The target was a DUF6555 family protein from an unclassified Pseudomonas.

Target sequence: MSIDTVYTIHYLFDGVIRHFYARAIQLDDSNAIRLAAMHASESLKGWIALGTSWEVATQRAEKIGVTKVRWNASV

Starting nanobody, numbered sequentially along the chain: QVQLVESGGGLVQAGGSLRLSCAASGRPFRIYEMGWYRQAPGKQRELVAAIFRGGSTEYGDFVKGRFTISRGNAKNTVYLQMNSLSVEDTAVYYCAAAVDEEFSDDPDYISVSIYWGQGTQVTVSS

All structures and effects on binding described here were computed, not measured.

## Design 1: Y32L and A98E

The nanobody's Y32, in CDR1, lay against target M38, L44 and W47, and its A98, in CDR3, against target W47 and L50. With Y32L and A98E, predicted affinity fell far below that of the starting design. No reliable complex emerged, and neither swap could be blamed individually.

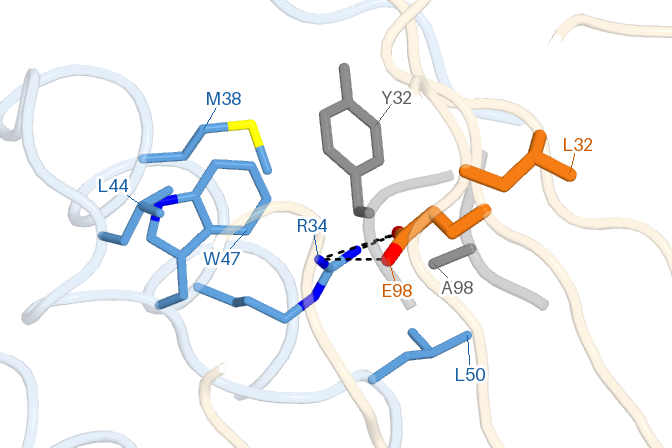
Y32L and A98E near target R34, M38, L44, W47 and L50, with old side chains gray, new ones orange and target residues blue. These views use one predicted model apiece and draw its polar contacts as dashes; the text follows the consensus of the predictions, so the two can differ.

## Design 2: Y32F and Y109D

Y32F was paired with Y109D, which replaced a CDR3 tyrosine that touched target Y21 and R23 and hydrogen-bonded to the latter. The pair was predicted to be very harmful, leaving no dependable binding mode. Losing the ring at 109 may have contributed, as may the change at 32.

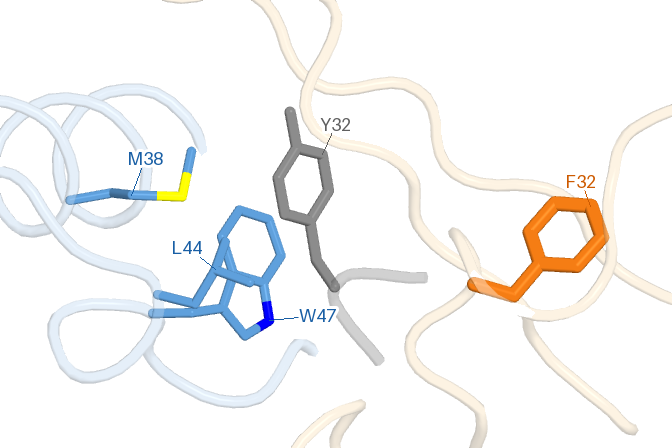
Y32F, overlaid on the starting pose, with target M38, L44 and W47.

## Design 3: D108Q

D108 in CDR3 made a backbone-to-backbone hydrogen bond with target Y21 and also bonded to target H39. D108Q greatly reduced predicted binding, and the nanobody's placement became uncertain. Glutamine is longer and uncharged, so it may have suited H39 less well.

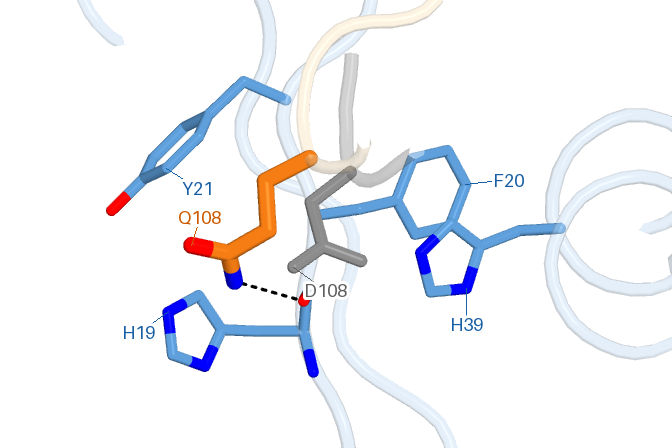
D108Q with target H19, F20, Y21 and H39.

## Design 4: Y32F

On its own, Y32F removed only the hydroxyl from the ring resting on target M38, L44 and W47. The design was predicted to bind much more weakly than the start, with no convincing complex. This swap could thus have accounted for design 2 by itself. The hydroxyl appeared to matter, although the tyrosine's packing contacts did not explain why.

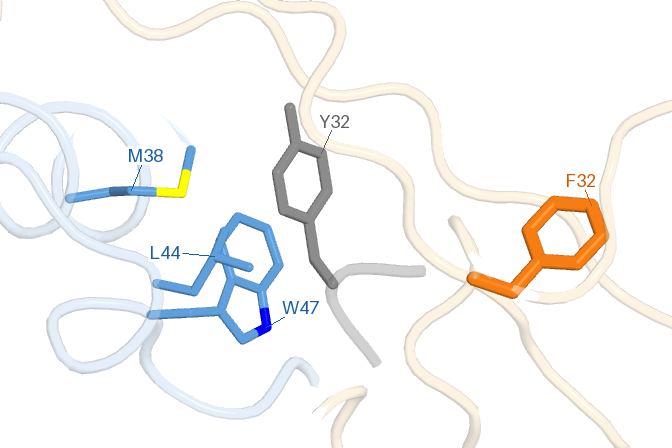
Y32F alone, placed on the starting pose beside target M38, L44 and W47.

## Design 5: E58Y and I110D

E58Y replaced a CDR2 glutamate salt-bridged to target R60. I110D replaced a CDR3 isoleucine that nestled against target F20, M38 and H39 while pairing its backbone with target Y21 and R23. Predicted affinity fell steeply, and no trustworthy pose remained. A charge in that largely nonpolar site was probably costly, but so might have been the loss of the glutamate.

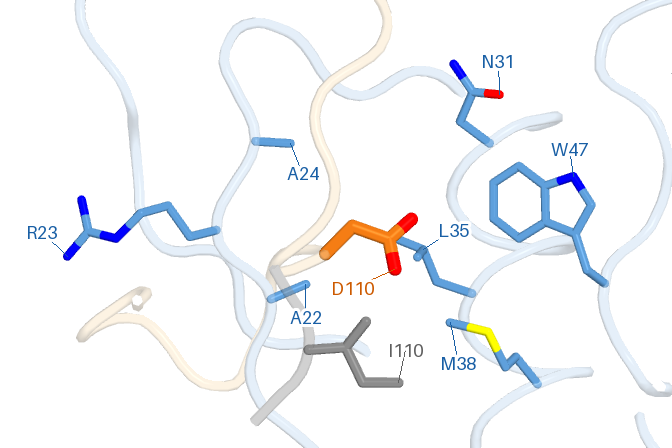
I110D, overlaid on the starting pose, among target A22, R23, L35 and M38.

## Design 6: Y32K and D108G

Y32K put a charge where tyrosine had met target M38, L44 and W47, and D108G removed the side chain of a residue bonded to target Y21 and H39. The design was predicted to bind far worse and could not be placed reliably. Lost aromatic packing and a more flexible CDR3 were both plausible causes.

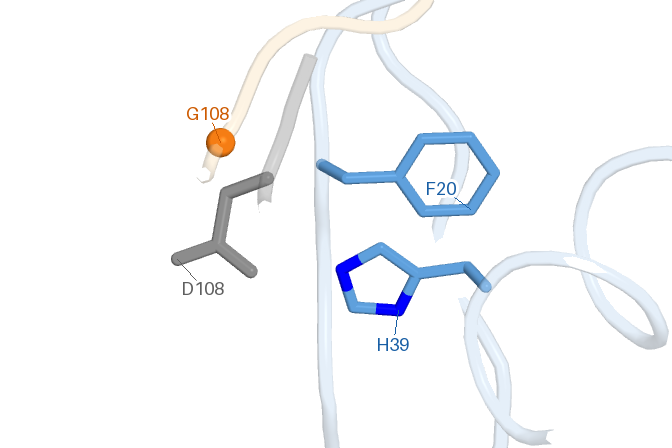
D108G beside target F20 and H39.

## Design 7: I110L

I110L moved a branch in the side chain that contacted target F20, M38 and H39. Predicted binding was reduced. Leucine kept the backbone bonds and the F20 contact but lost M38 and H39, while binder E33 and A98 lost their contacts with target W47. The site seemed to need isoleucine's shape as well as its hydrophobicity.

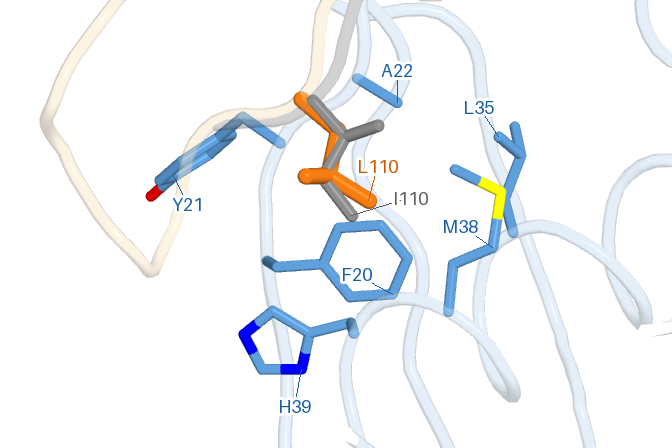
I110L among target F20, Y21, L35, M38 and H39.

## Design 8: Y32A

Y32A cut the tyrosine on target M38, L44 and W47 down to a methyl group. It was predicted to be very harmful, and no clear binding mode survived. Taken with Y32F, this suggested that the position needed the whole tyrosine, hydroxyl included.

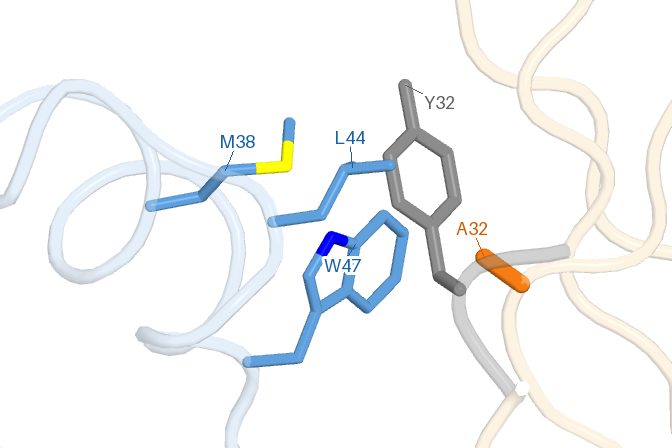
Y32A with target M38, L44 and W47.

## Design 9: R53G and I114V

R53G removed a CDR2 side chain that leaned on target L44, and I114V shortened a CDR3 side chain touching target L50. Predicted affinity rose over the start, making this the best design so far, and both swaps were carried forward.

V114 still touched L50, G53 made no lasting contact, and framework Y37 lost its contacts with target G51. These changes did not explain the gain. Glycine may have let CDR2 relax, but neither swap was tested alone.

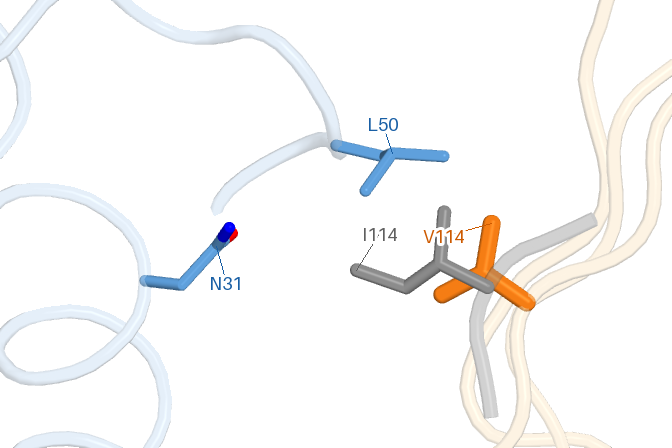
I114V with target N31 and L50.

## Design 10: E58W

E58W replaced the glutamate that formed a salt bridge with target R60. The result was predicted to bind much more weakly than design 9. Tryptophan lay against R60, but that packing apparently could not substitute for the pairing of opposite charges.

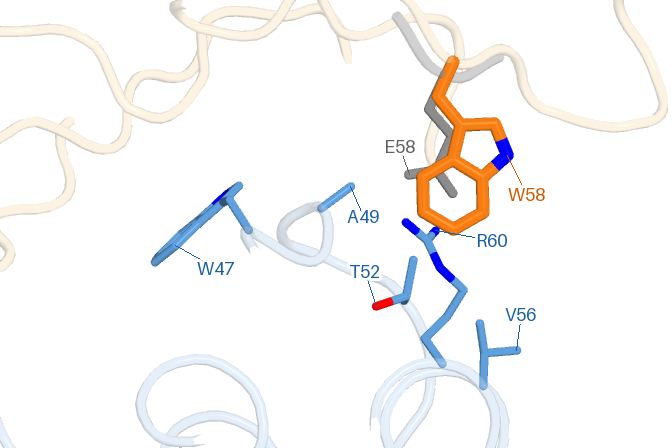
E58W near target W47, A49, V56 and R60.

## Design 11: Y32K and E33Y

In the best design so far, Y32 touched target M38 and L44. Its CDR1 neighbor E33 formed a salt bridge with target R34, touched target A49 and L50, and hydrogen-bonded to the L50 backbone. Y32K with E33Y sharply reduced predicted binding and left the pose uncertain. Every earlier design lacking Y32 had fared similarly, so any added cost of losing E33 could not be separated out.

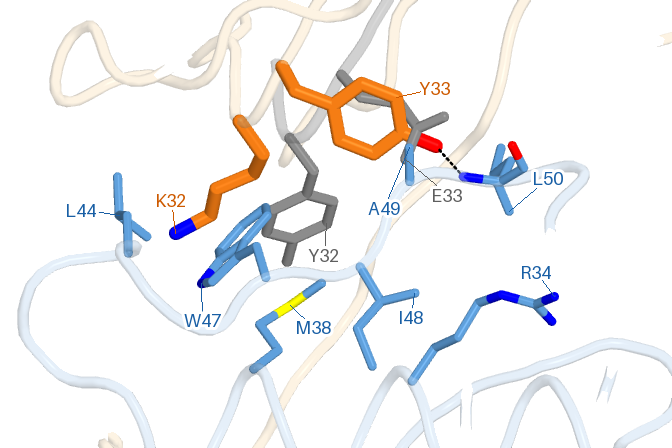
Y32K and E33Y with target R34, M38, L44, W47, A49 and L50.

## Design 12: R30V and V114Y

R30V changed a CDR1 residue with no stable target contact, and V114Y enlarged the side chain on target L50. Together they were predicted to be very harmful. V30 also stayed off the target and Y114 still met L50, so the contacts offered no clear explanation. Tyrosine may have been too bulky, or R30 may have mattered indirectly.

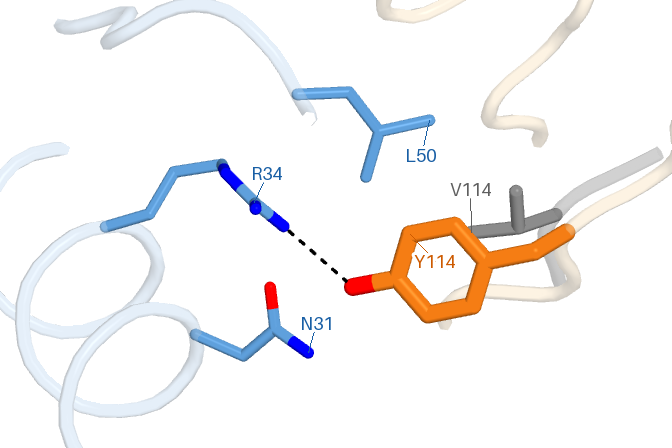
V114Y beside target N31, R34 and L50.

## Design 13: A96L and D108E

In CDR3, A96L enlarged a residue that only grazed target L50, and D108E lengthened the aspartate bonded to target Y21 and H39. The design was predicted to bind worse than design 9.

L96 now rested on target L50 and binder Y37 regained target G51, but binder E33 lost its packing against L50. E108 kept the Y21 backbone bond and lost the bond to H39. Aspartate's reach may therefore have mattered, consistent with the glutamine and glycine variants, though A96L could have shared the blame.

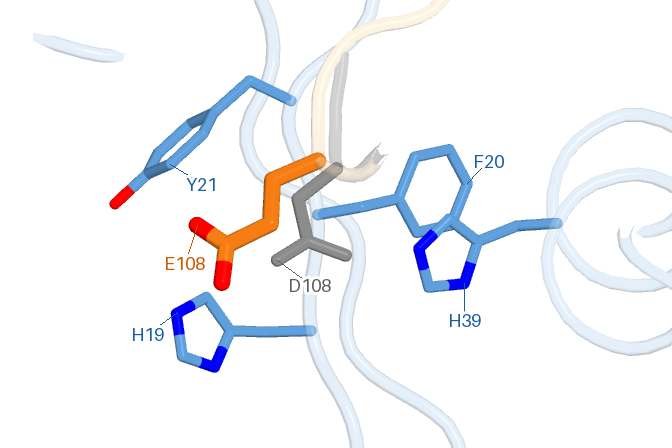
D108E with target H19, F20, Y21 and H39.

## Design 14: F52S and G54N

In CDR2, F52S removed a ring that covered target W47, I48 and A49, while G54N added a side chain where there had been no lasting contact. This design was predicted to bind more tightly and became the best design so far, with both swaps kept.

S52 still touched target W47, and N54 reached target L44. Binder A50, S56 and E58 also gained contact with W47. The smaller residue at 52 may have let the loop settle around that tryptophan, although N54 could equally have contributed.

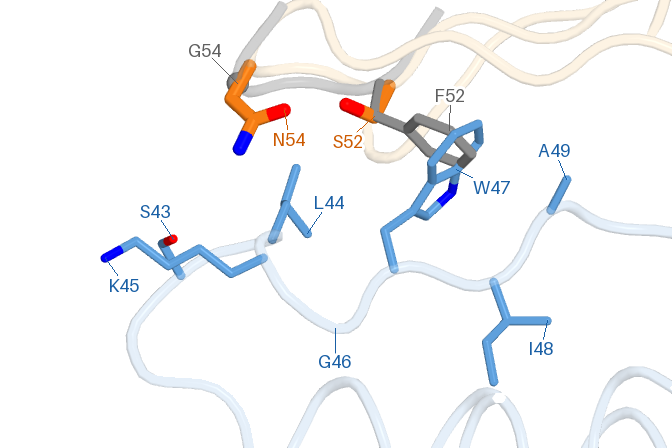
F52S and G54N with target L44, W47, I48 and A49.

## Design 15: A98E

By this stage, binder A98 had no persistent contact with the target. A98E was predicted to be helpful and was added to the best design so far. The glutamate formed a salt bridge with target R34, the likely source of the gain, and binder V112 regained contact with target L35. The loss in design 1, which included this swap, thus more probably came from Y32L, though the surrounding sequence had also changed.

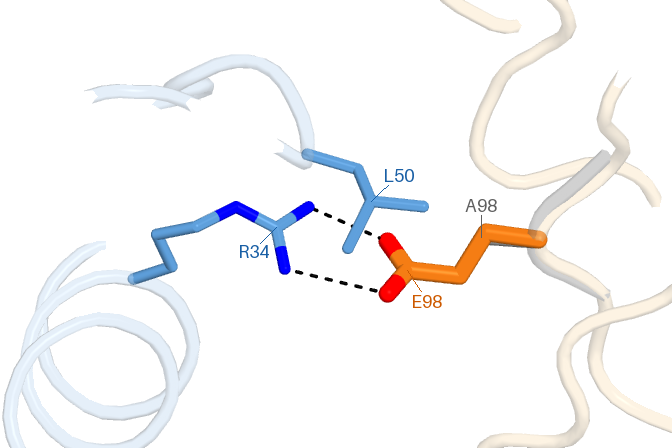
A98E beside target R34 and L50.

## Design 16: S52I and E58W

S52I enlarged the serine on target W47, and E58W replaced the glutamate that touched target W47 and A49 and paired with target R60. Predicted affinity fell far below that of design 15.

Both new side chains contacted W47, and I52 also reached target L44, but the salt bridge was gone. Binder A50 and S56 lost W47, and V112 lost target L35. E58W had been damaging alone in design 10, and the bulk of isoleucine may have disturbed CDR2 further.

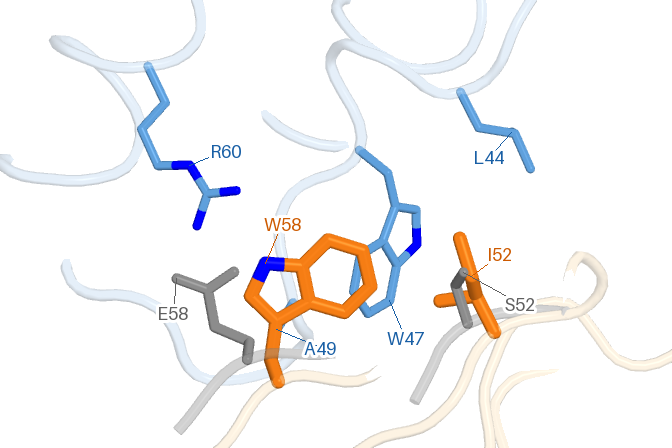
S52I and E58W with target L44, W47, A49 and R60.

## What this target wants from a binder

Design 15 was the best overall. It carried F52S, R53G, G54N, A98E and I114V, had a confidently modelled interface, and was predicted to bind far better than the start.

Final sequence: QVQLVESGGGLVQAGGSLRLSCAASGRPFRIYEMGWYRQAPGKQRELVAAISGNGSTEYGDFVKGRFTISRGNAKNTVYLQMNSLSVEDTAVYYCAAEVDEEFSDDPDYISVSVYWGQGTQVTVSS

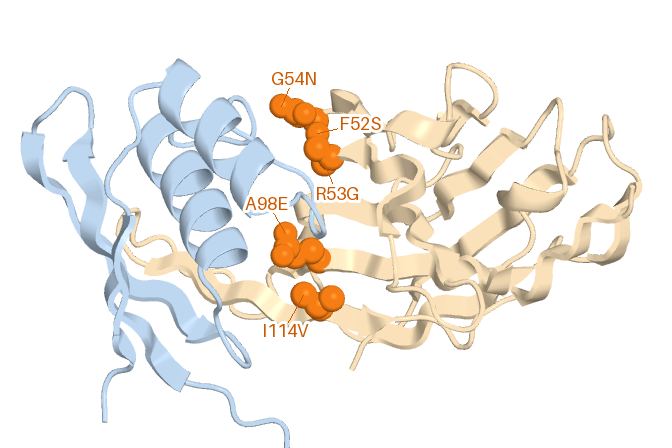
The final complex, with the target pale blue, the binder pale orange and side chains that differ from the start as orange spheres.

The predictions favored a CDR3 that paired its backbone with the target strand at Y21 and R23, through binder D108, I110 and V112. Aspartate suited position 108 beside target H39, and isoleucine suited 110 against target F20, M38 and H39. Binder Y109 and E102 also engaged R23. In CDR1, tyrosine was preferred at 32, against target M38.

They also favored acidic side chains facing the target's arginines, with binder E33 and E98 at R34 and binder E58 at R60. Small CDR2 side chains around target W47, along with G53, N54 on target L44 and V114 on target L50, accompanied better predicted binding, although those gains came from paired swaps.

The predictions argued against replacing Y32, D108 or I110, even with close relatives, and against trading E58 for an aromatic residue. Less certainly, they disfavored added bulk at binder positions 52, 96 and 114.